# Substitutions in a minibinder against a pyridoxamine 5'-phosphate oxidase family protein

An exposed β-sheet is awkward to bind: a partner has to cover nonpolar side chains without leaving the polar groups among them buried and unpaired. Such a site was the problem posed by this pyridoxamine 5'-phosphate oxidase family protein from Actinomycetes. All structures and binding effects here were predicted from modelled interfaces, and none was measured.

Target sequence: MTATDTNTEARTLDEALQGLHFAMVGTPDNEVWKSRPLTLAGIEGSSLHFLVSADADWVQSIGTGSTRCGTTFSDPSKNDYVALQGSARALRDQGLIEALWSPEAGAYFEGKDDPNIRVLAVDVERGEYWDSPGGTIGRLLALTKAAAGGDPGKEGPIKL

Starting binder, 64 residues: MSIFELLIDGLALLIDMFEEDEGPMEFEFMDQTYEVEYRKTPDNIILTIRHRGEVFEFRVPRRR

Folding the sequences together gives this model.
């Protein structure tokens, strides 16, 4: 069955996230998932970077360790969706903060030297994407889980 | 489509990755905490979101 589904295609993380900026980011806290929207600040290899506040309880709960992290992006107007799983750490790395800084971050922080800034570094371990139906020719998909019957859109795993 | 509705799509997609088929979670937006009860059906994610005595219900199609 799966060998004949040509609408499934692997994409790199960069390819899948092109044009997607707002993420819903989930982390567990005392066995309860908590989530919040964050704006993607950068991608480095298989890692996503977000600027977050040390004042946030969920950031404090991560501490100096790492935690499970789900990250999803959606654009329903284009039927573009990405679901990513991995782990997250909260870093205070001034060089990285400055590299990720943008004027838009000034709405949330007192400049790039704000002591409350942390970088949430999400190391992606696996993921899937879904694209608009019928995408451009030759962008066929490989689905990592079984599907009965064709889905006309593009979908597939994220290559890491 | 409003920004809130876009966030609900992302939230439902996140929930679809959870192992449990139902349960509580929390969602933060604009410095407010929303209490969420989710339930997975074969075709939808059902969300009941509670904040300050108000209740909102959403049915979001699942991705496959």
């Amino acid at each position: 069955m799966t060998a004949t589904d040509t609408n499934t295609e692997a994409r790199t993380l960069d390819e899948a996230l092109q044009g997607l900026h707002f993420a819903m980011v989930g982390t567990p806290d005392n066995e309860v998932w908590k989530s919040r929207p964050l704006t993607l600040a950068g991608i480095e290899g298989s890692s996503l970077h977000f600027l977050v506040s040390a004042d946030a309880d969920w950031v404090q709960s991560i501490g100096t360790g790492s935690t499970r992290c789900g990250t999803t992006f959606s654009d329903p107007s284009k039927n573009d969706y990405v679901a990513l799983q991995g782990s997250a750490r909260a870093l205070r790395d001034q060089g990285l903060i400055e590299a990720l800084w943008s004027p838009e971050a000034g709405a949330y922080f007192e400049g790039k030297d704000d002591p409350n800034i942390r970088v949430l570094a999400v190391d992606v371990e696996r993921g899937e994407y879904w694209d608009s139906p019928g995408g451009t020719i030759g962008r066929l998909l490989a689905l990592t889980k079984a599907a009965a019957g064709g889905d006309p859109g593009k979908e597939g795993p994220i290559k890491l | 489509m409003s920004i809130f509705e876009l966030l609900i799509d992302g939230l439902a997609l996140l929930i679809d990755m959870f192992e449990e088929d139902e349960g509580p979670m929390e969602f933060e937006f604009m410095d407010q905490t929303y209490e969420v009860e989710y339930r997975k059906t074969p075709d939808n994610i059902i969300l009941t979101i509670r904040h300050r005595g108000e209740v909102f219900e959403f049915r979001v199609p699942r991705r496959r």

The binder laid its first helix across the target's sheet and paired its first strand with target W33 and S35. A script made each mutant from the running best.

## The strand, the loops and the helix face

The M25V/R64N variant was predicted to bind the target better. In the binder's first strand, V25 leaned on target W33 as methionine had, while terminal residue 64 still only grazed target W130. Valine generally favors strands and may have steadied this one, but the contacts did not explain the gain or assign it to either substitution. Both were carried forward.

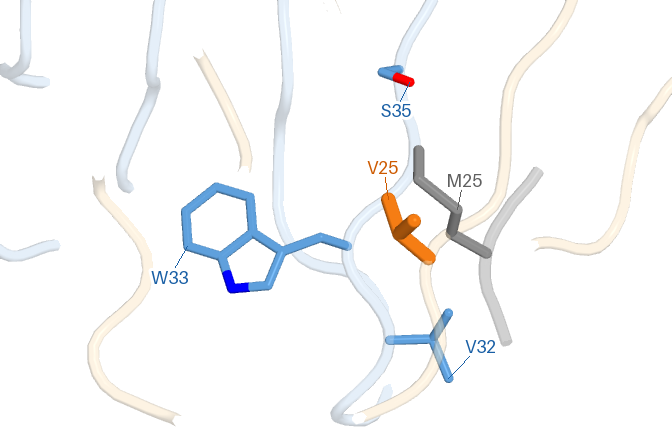
M25V near target V32, W33 and S35, with the old side chain gray, the new one orange and target residues blue. Each close-up shows one of several predicted models, with close polar atoms joined by dashes; the description keeps to bonds found in a majority of the models.

The F18Y/E19Q mutant looked like a step backward in predicted binding. In the loop after the helix, Y18 kept its contact with target W33, reached R68, G70 and Q85, and hydrogen-bonded to the C69 backbone. Q19 newly bonded to the target's W33 backbone. However, binder L13, M17 and V25 lost contact with target A83, G70 and W33, respectively, so the new bonds may have come at the expense of existing packing.

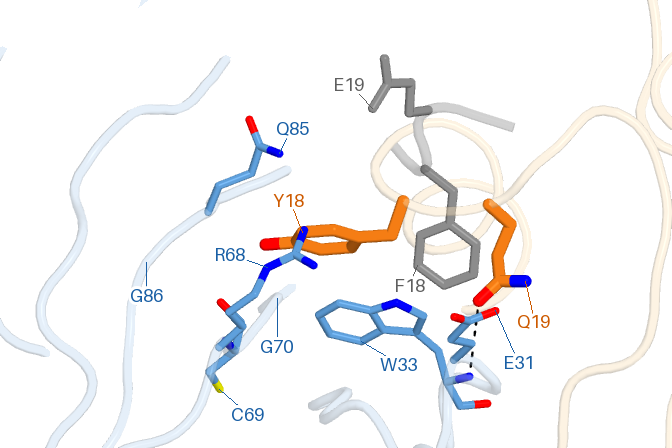
F18Y and E19Q beside target W33, R68, C69, G70 and Q85.

L13Y with R63E was expected to lower affinity sharply. No reliable pose emerged. The helix residue L13 had sat among target T72, Y81, A83 and W130, and the tail residue R63 had rested on the same two aromatics. Tyrosine may have been too bulky there, though the charge reversal could also have contributed.

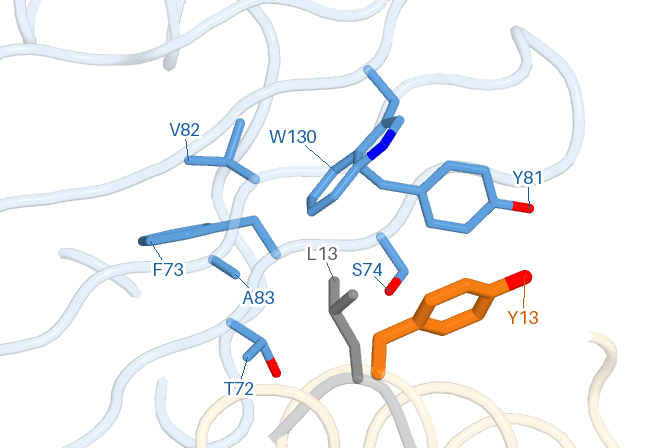
L13Y laid onto the earlier pose, among target T72, Y81, A83 and W130.

With P24W and E26S, the binder was predicted to bind much as before, and the running best was unchanged. P24 had only brushed target V32 and W33, and tryptophan found no lasting contact. S26 gave up packing against target K34 but kept the backbone hydrogen bonds to W33 and S35. This suggested that the strand pairing depended mainly on the main chain.

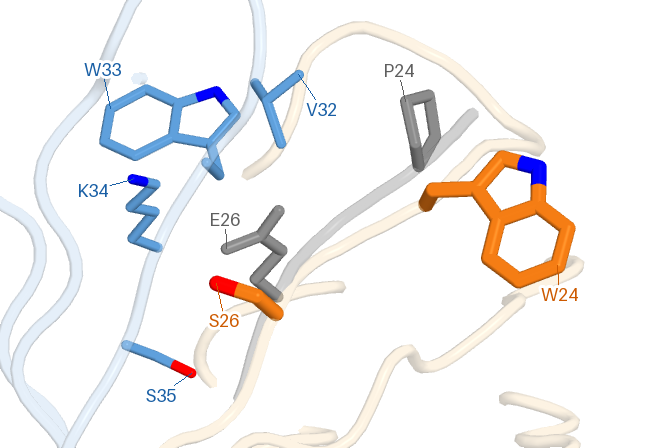
P24W and E26S alongside target V32, W33, K34 and S35.

The predicted effect of L14N with E26L was to weaken binding greatly. The complex could not be modelled with confidence. Binder L14 had covered target G26, G70 and T72, where the glycines leave a floor suited to a nonpolar side chain. Since position 26 had tolerated serine, the polar asparagine was the likelier cause, although leucine at 26 was never tested alone.

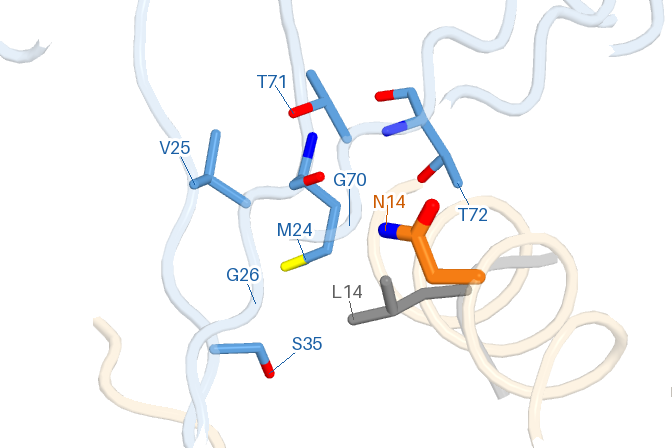
L14N laid onto the earlier pose, over target M24, G26, G70 and T72.

Relative to the running best, the D9Q/G10Y variant greatly reduced computed binding. Binder G10 had offered only a backbone hydrogen bond to target T72. Tyrosine kept it, spread over target F22, A23, M24, F73 and S74, and bonded to the S74 backbone, while Q9 reached target I137. But the pose shifted, pulling binder L13 off target A83 and W130, and binder M17 off G70. The ring was plausibly too large to fit without displacing the helix.

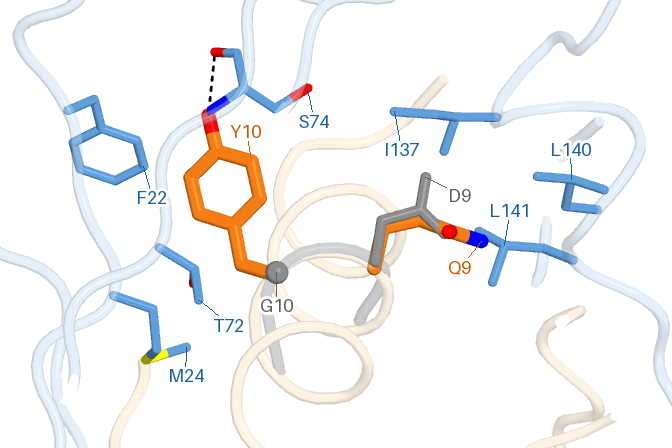
D9Q and G10Y with target F22, M24, T72, S74 and I137, the old binder laid onto the new pose.

The L7F/L14A variant was predicted to bind far worse. Its placement on the target was uncertain. Binder L7 had lain against target F22, M24 and P37, where phenylalanine might have crowded the helix, and alanine at 14 was probably too short to cover the glycine floor. The two effects could not be separated.

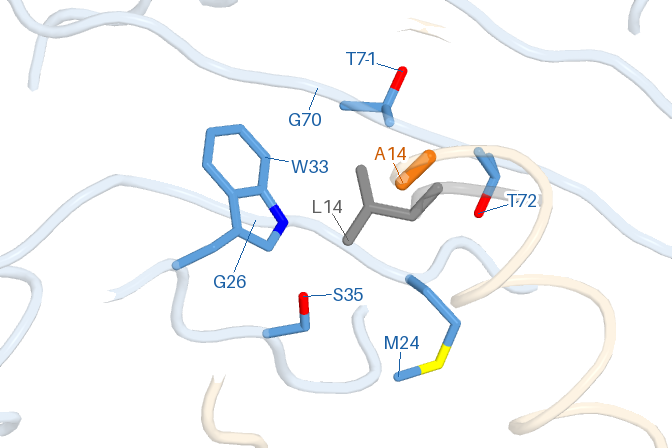
L14A near target M24, G26, G70 and T72.

Honestly, the L11Y/L13Y mutant looked like a large step backward in the predictions. It yielded no trustworthy pose. Binder L11 had been peripheral, just brushing target M24 and S35, whereas L13 was well enclosed. A second large loss involving L13Y strengthened the suspicion that tyrosine did not fit beside target Y81 and W130.

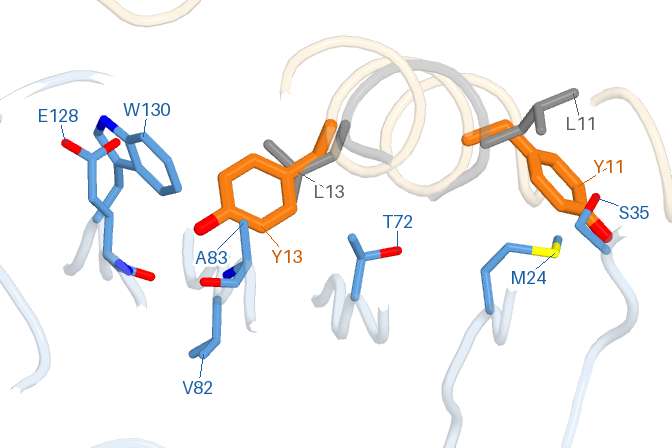
L11Y and L13Y laid onto the earlier pose, near target M24, S35, T72, A83 and W130.

## Around target W33 and W130

F18W with N64Q was expected to lower affinity substantially. Binder W18 met target W33 as phenylalanine had, and Q64 remained at the fringe of target W130. Binder L14 even gained contacts with target M24 and T71. The contacts left this loss unexplained.

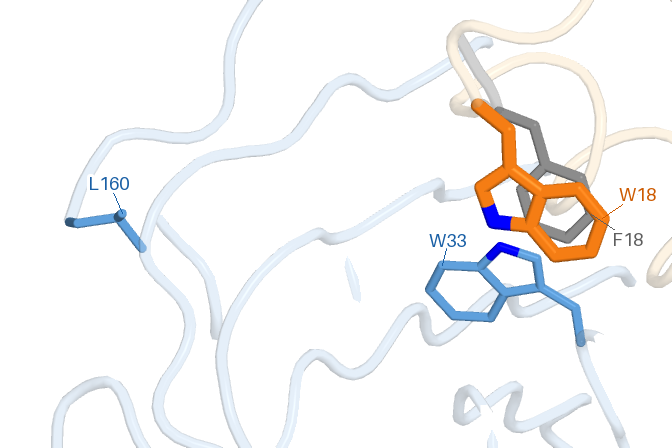
F18W with target W33 and L160.

Carrying G10S and R63E, the binder was predicted to bind less readily. S10 retained the backbone bond to target T72 and added a hydrogen bond to S74. E63 stayed on target W130 but left Y81. Arginine's flat, cationic end suits aromatic rings better than a carboxylate does, which may explain the loss, though serine could have shared the blame.

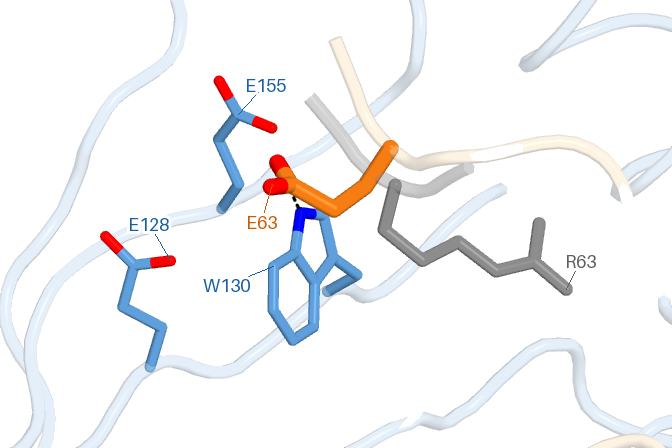
R63E near target E128, W130 and E155, the old binder laid onto the new pose.

## The helix over target G70, T72 and A83

What M17F and E28L did to modelled binding was weaken it severely. At the end of the helix, F17 still touched target A83, L84 and Q85 but lost methionine's contact with G70. L28 preserved the strand's backbone pairing with target S35. A rigid ring may have followed this surface less well than a flexible methionine, although a cost from E28L could not be excluded.

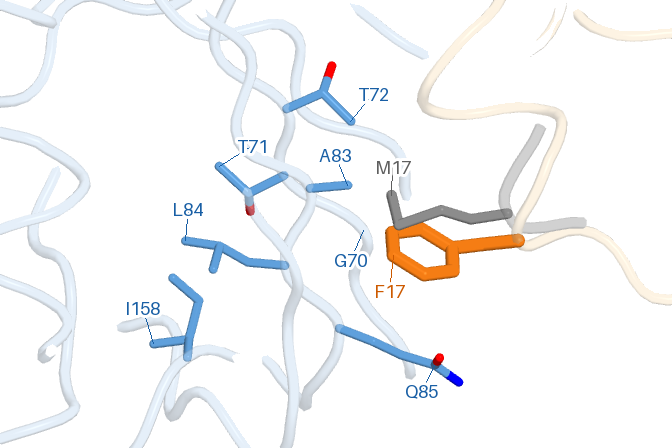
M17F among target G70, A83, L84, Q85 and I158.

Against the running best, the L14G/M17Y variant cut predicted binding heavily. G14 left the target's glycine floor uncovered and scarcely reached T72. Y17 hydrogen-bonded to target E128 but abandoned G70 and L84. Binder E26 gained a salt bridge to target K34 while losing one backbone bond to S35. The new polar contacts apparently did not repay the lost packing, and glycine may also have loosened the helix.

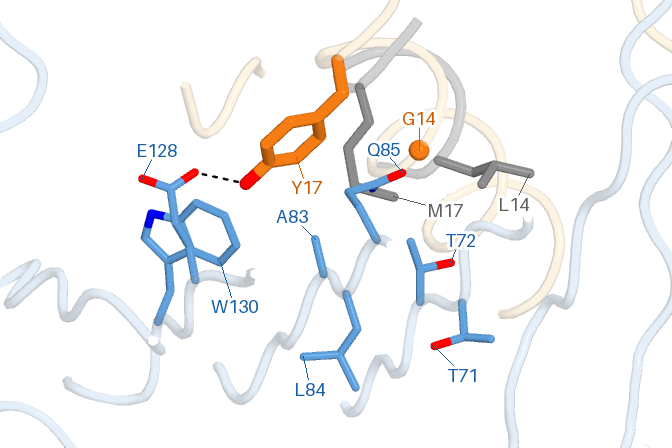
L14G and M17Y near target T72, A83, L84, Q85 and E128.

The L14F/M17E variant was predicted to bind the target much worse. No dependable pose was found. Phenylalanine may have overfilled the space above target G26 and G70, while glutamate would have brought a charge to where methionine had covered target A83 and L84.

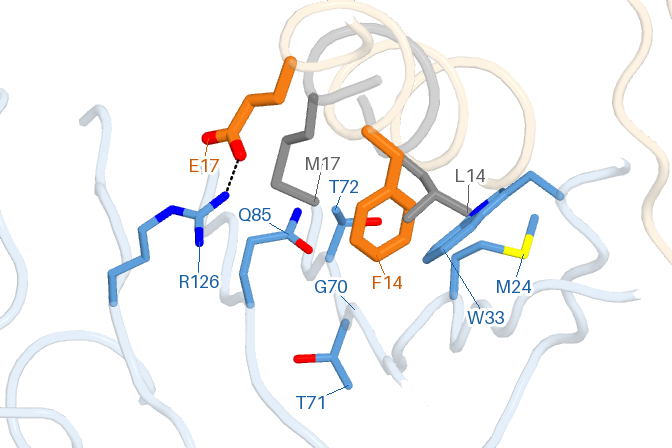
L14F and M17E near target M24, G70, T71, T72 and Q85.

The L13T/L14F mutant looked like a major setback for computed affinity. Again the binding mode was unresolved. Threonine is shorter than leucine, more polar and less suited to a helix, so it probably filled the site at target A83 and W130 poorly. Smaller, polar and aromatic replacements for binder L14 had now all accompanied large losses, suggesting a need for leucine's shape, though each came with a second substitution.

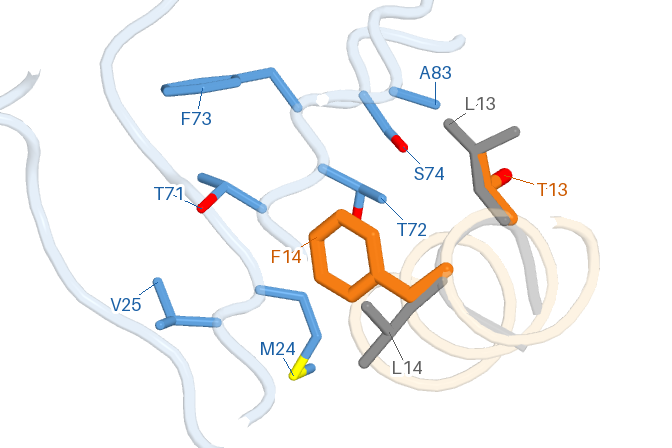
L13T and L14F laid onto the earlier pose, over target M24, T71, T72 and A83.

## The helix beside target F22 and S74

L7S with G10L was expected to raise affinity for the target. S7 gave up most of leucine's packing, only skimming target F22 and M24. L10 kept the backbone bond to target T72 and nestled among F22, A23, M24, T72, F73, S74 and Y81. Binder E28 gained contact with target R36, while M17 lost G70. Leucine seemed to fill the space over glycine without tyrosine's bulk, and the smaller residue 7 may have made room for it. Neither was tested alone, and both were carried forward.

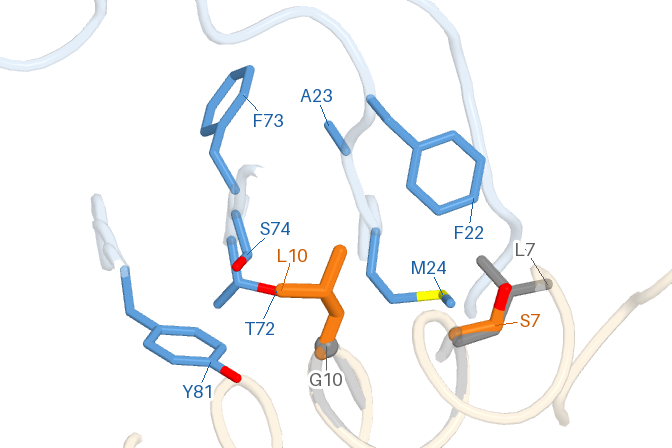
L7S and G10L with target F22, A23, M24, T72, S74 and Y81.

Given L10Q and F18Y, the binder was predicted to bind far less readily. Q10 hydrogen-bonded to target S74 and the F22 backbone and kept the T72 bond, but its packing shrank to F22 alone. Y18 stayed on target W33. Binder I3 lost target F22, binder L14 lost G26, and binder R63 came near the like charge of target R139. Polar bonds seemed a poor exchange for leucine's nonpolar fit, although F18Y had also featured in an earlier loss.

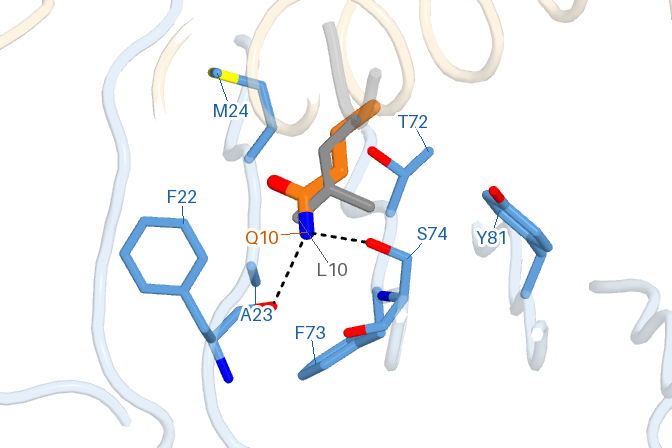
L10Q among target F22, A23, M24, T72, S74 and Y81.

## The complete interface

The overall best design carried L7S, G10L, M25V and R64N. It was predicted to bind far better than the start, with a confidently modelled interface.

Final sequence: MSIFELSIDLLALLIDMFEEDEGPVEFEFMDQTYEVEYRKTPDNIILTIRHRGEVFEFRVPRRN

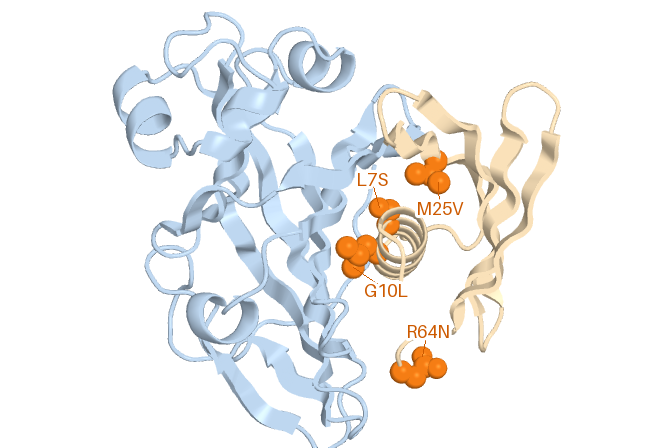
The final complex, with the target pale blue, the binder pale orange and side chains that differ from the start as orange spheres.

The predictions favored a helix presenting medium-sized, nonpolar side chains to the target's sheet. That meant leucine at binder position 10 between target F22, M24 and Y81, leucine at 13 against A83 and W130, leucine at 14 over G26 and G70, and methionine at 17 on A83, L84 and Q85. Serine was acceptable at 7 when leucine occupied 10.

Around this core, the models favored binder F18 and V25 against target W33, and binder R63 against target Y81 and W130. Binder positions 26 and 28 paired with the target's W33–S35 strand through their backbones, and 26 tolerated a small polar side chain.

The predictions argued against aromatic or polar replacements at binder 10, 13, 14 and 17, a shortened side chain at 14, a larger ring at 18 and an acid at 63. Because substitutions came in pairs, these preferences were inferences. Added hydrogen bonds repeatedly failed to improve predicted binding when nonpolar packing was lost alongside them.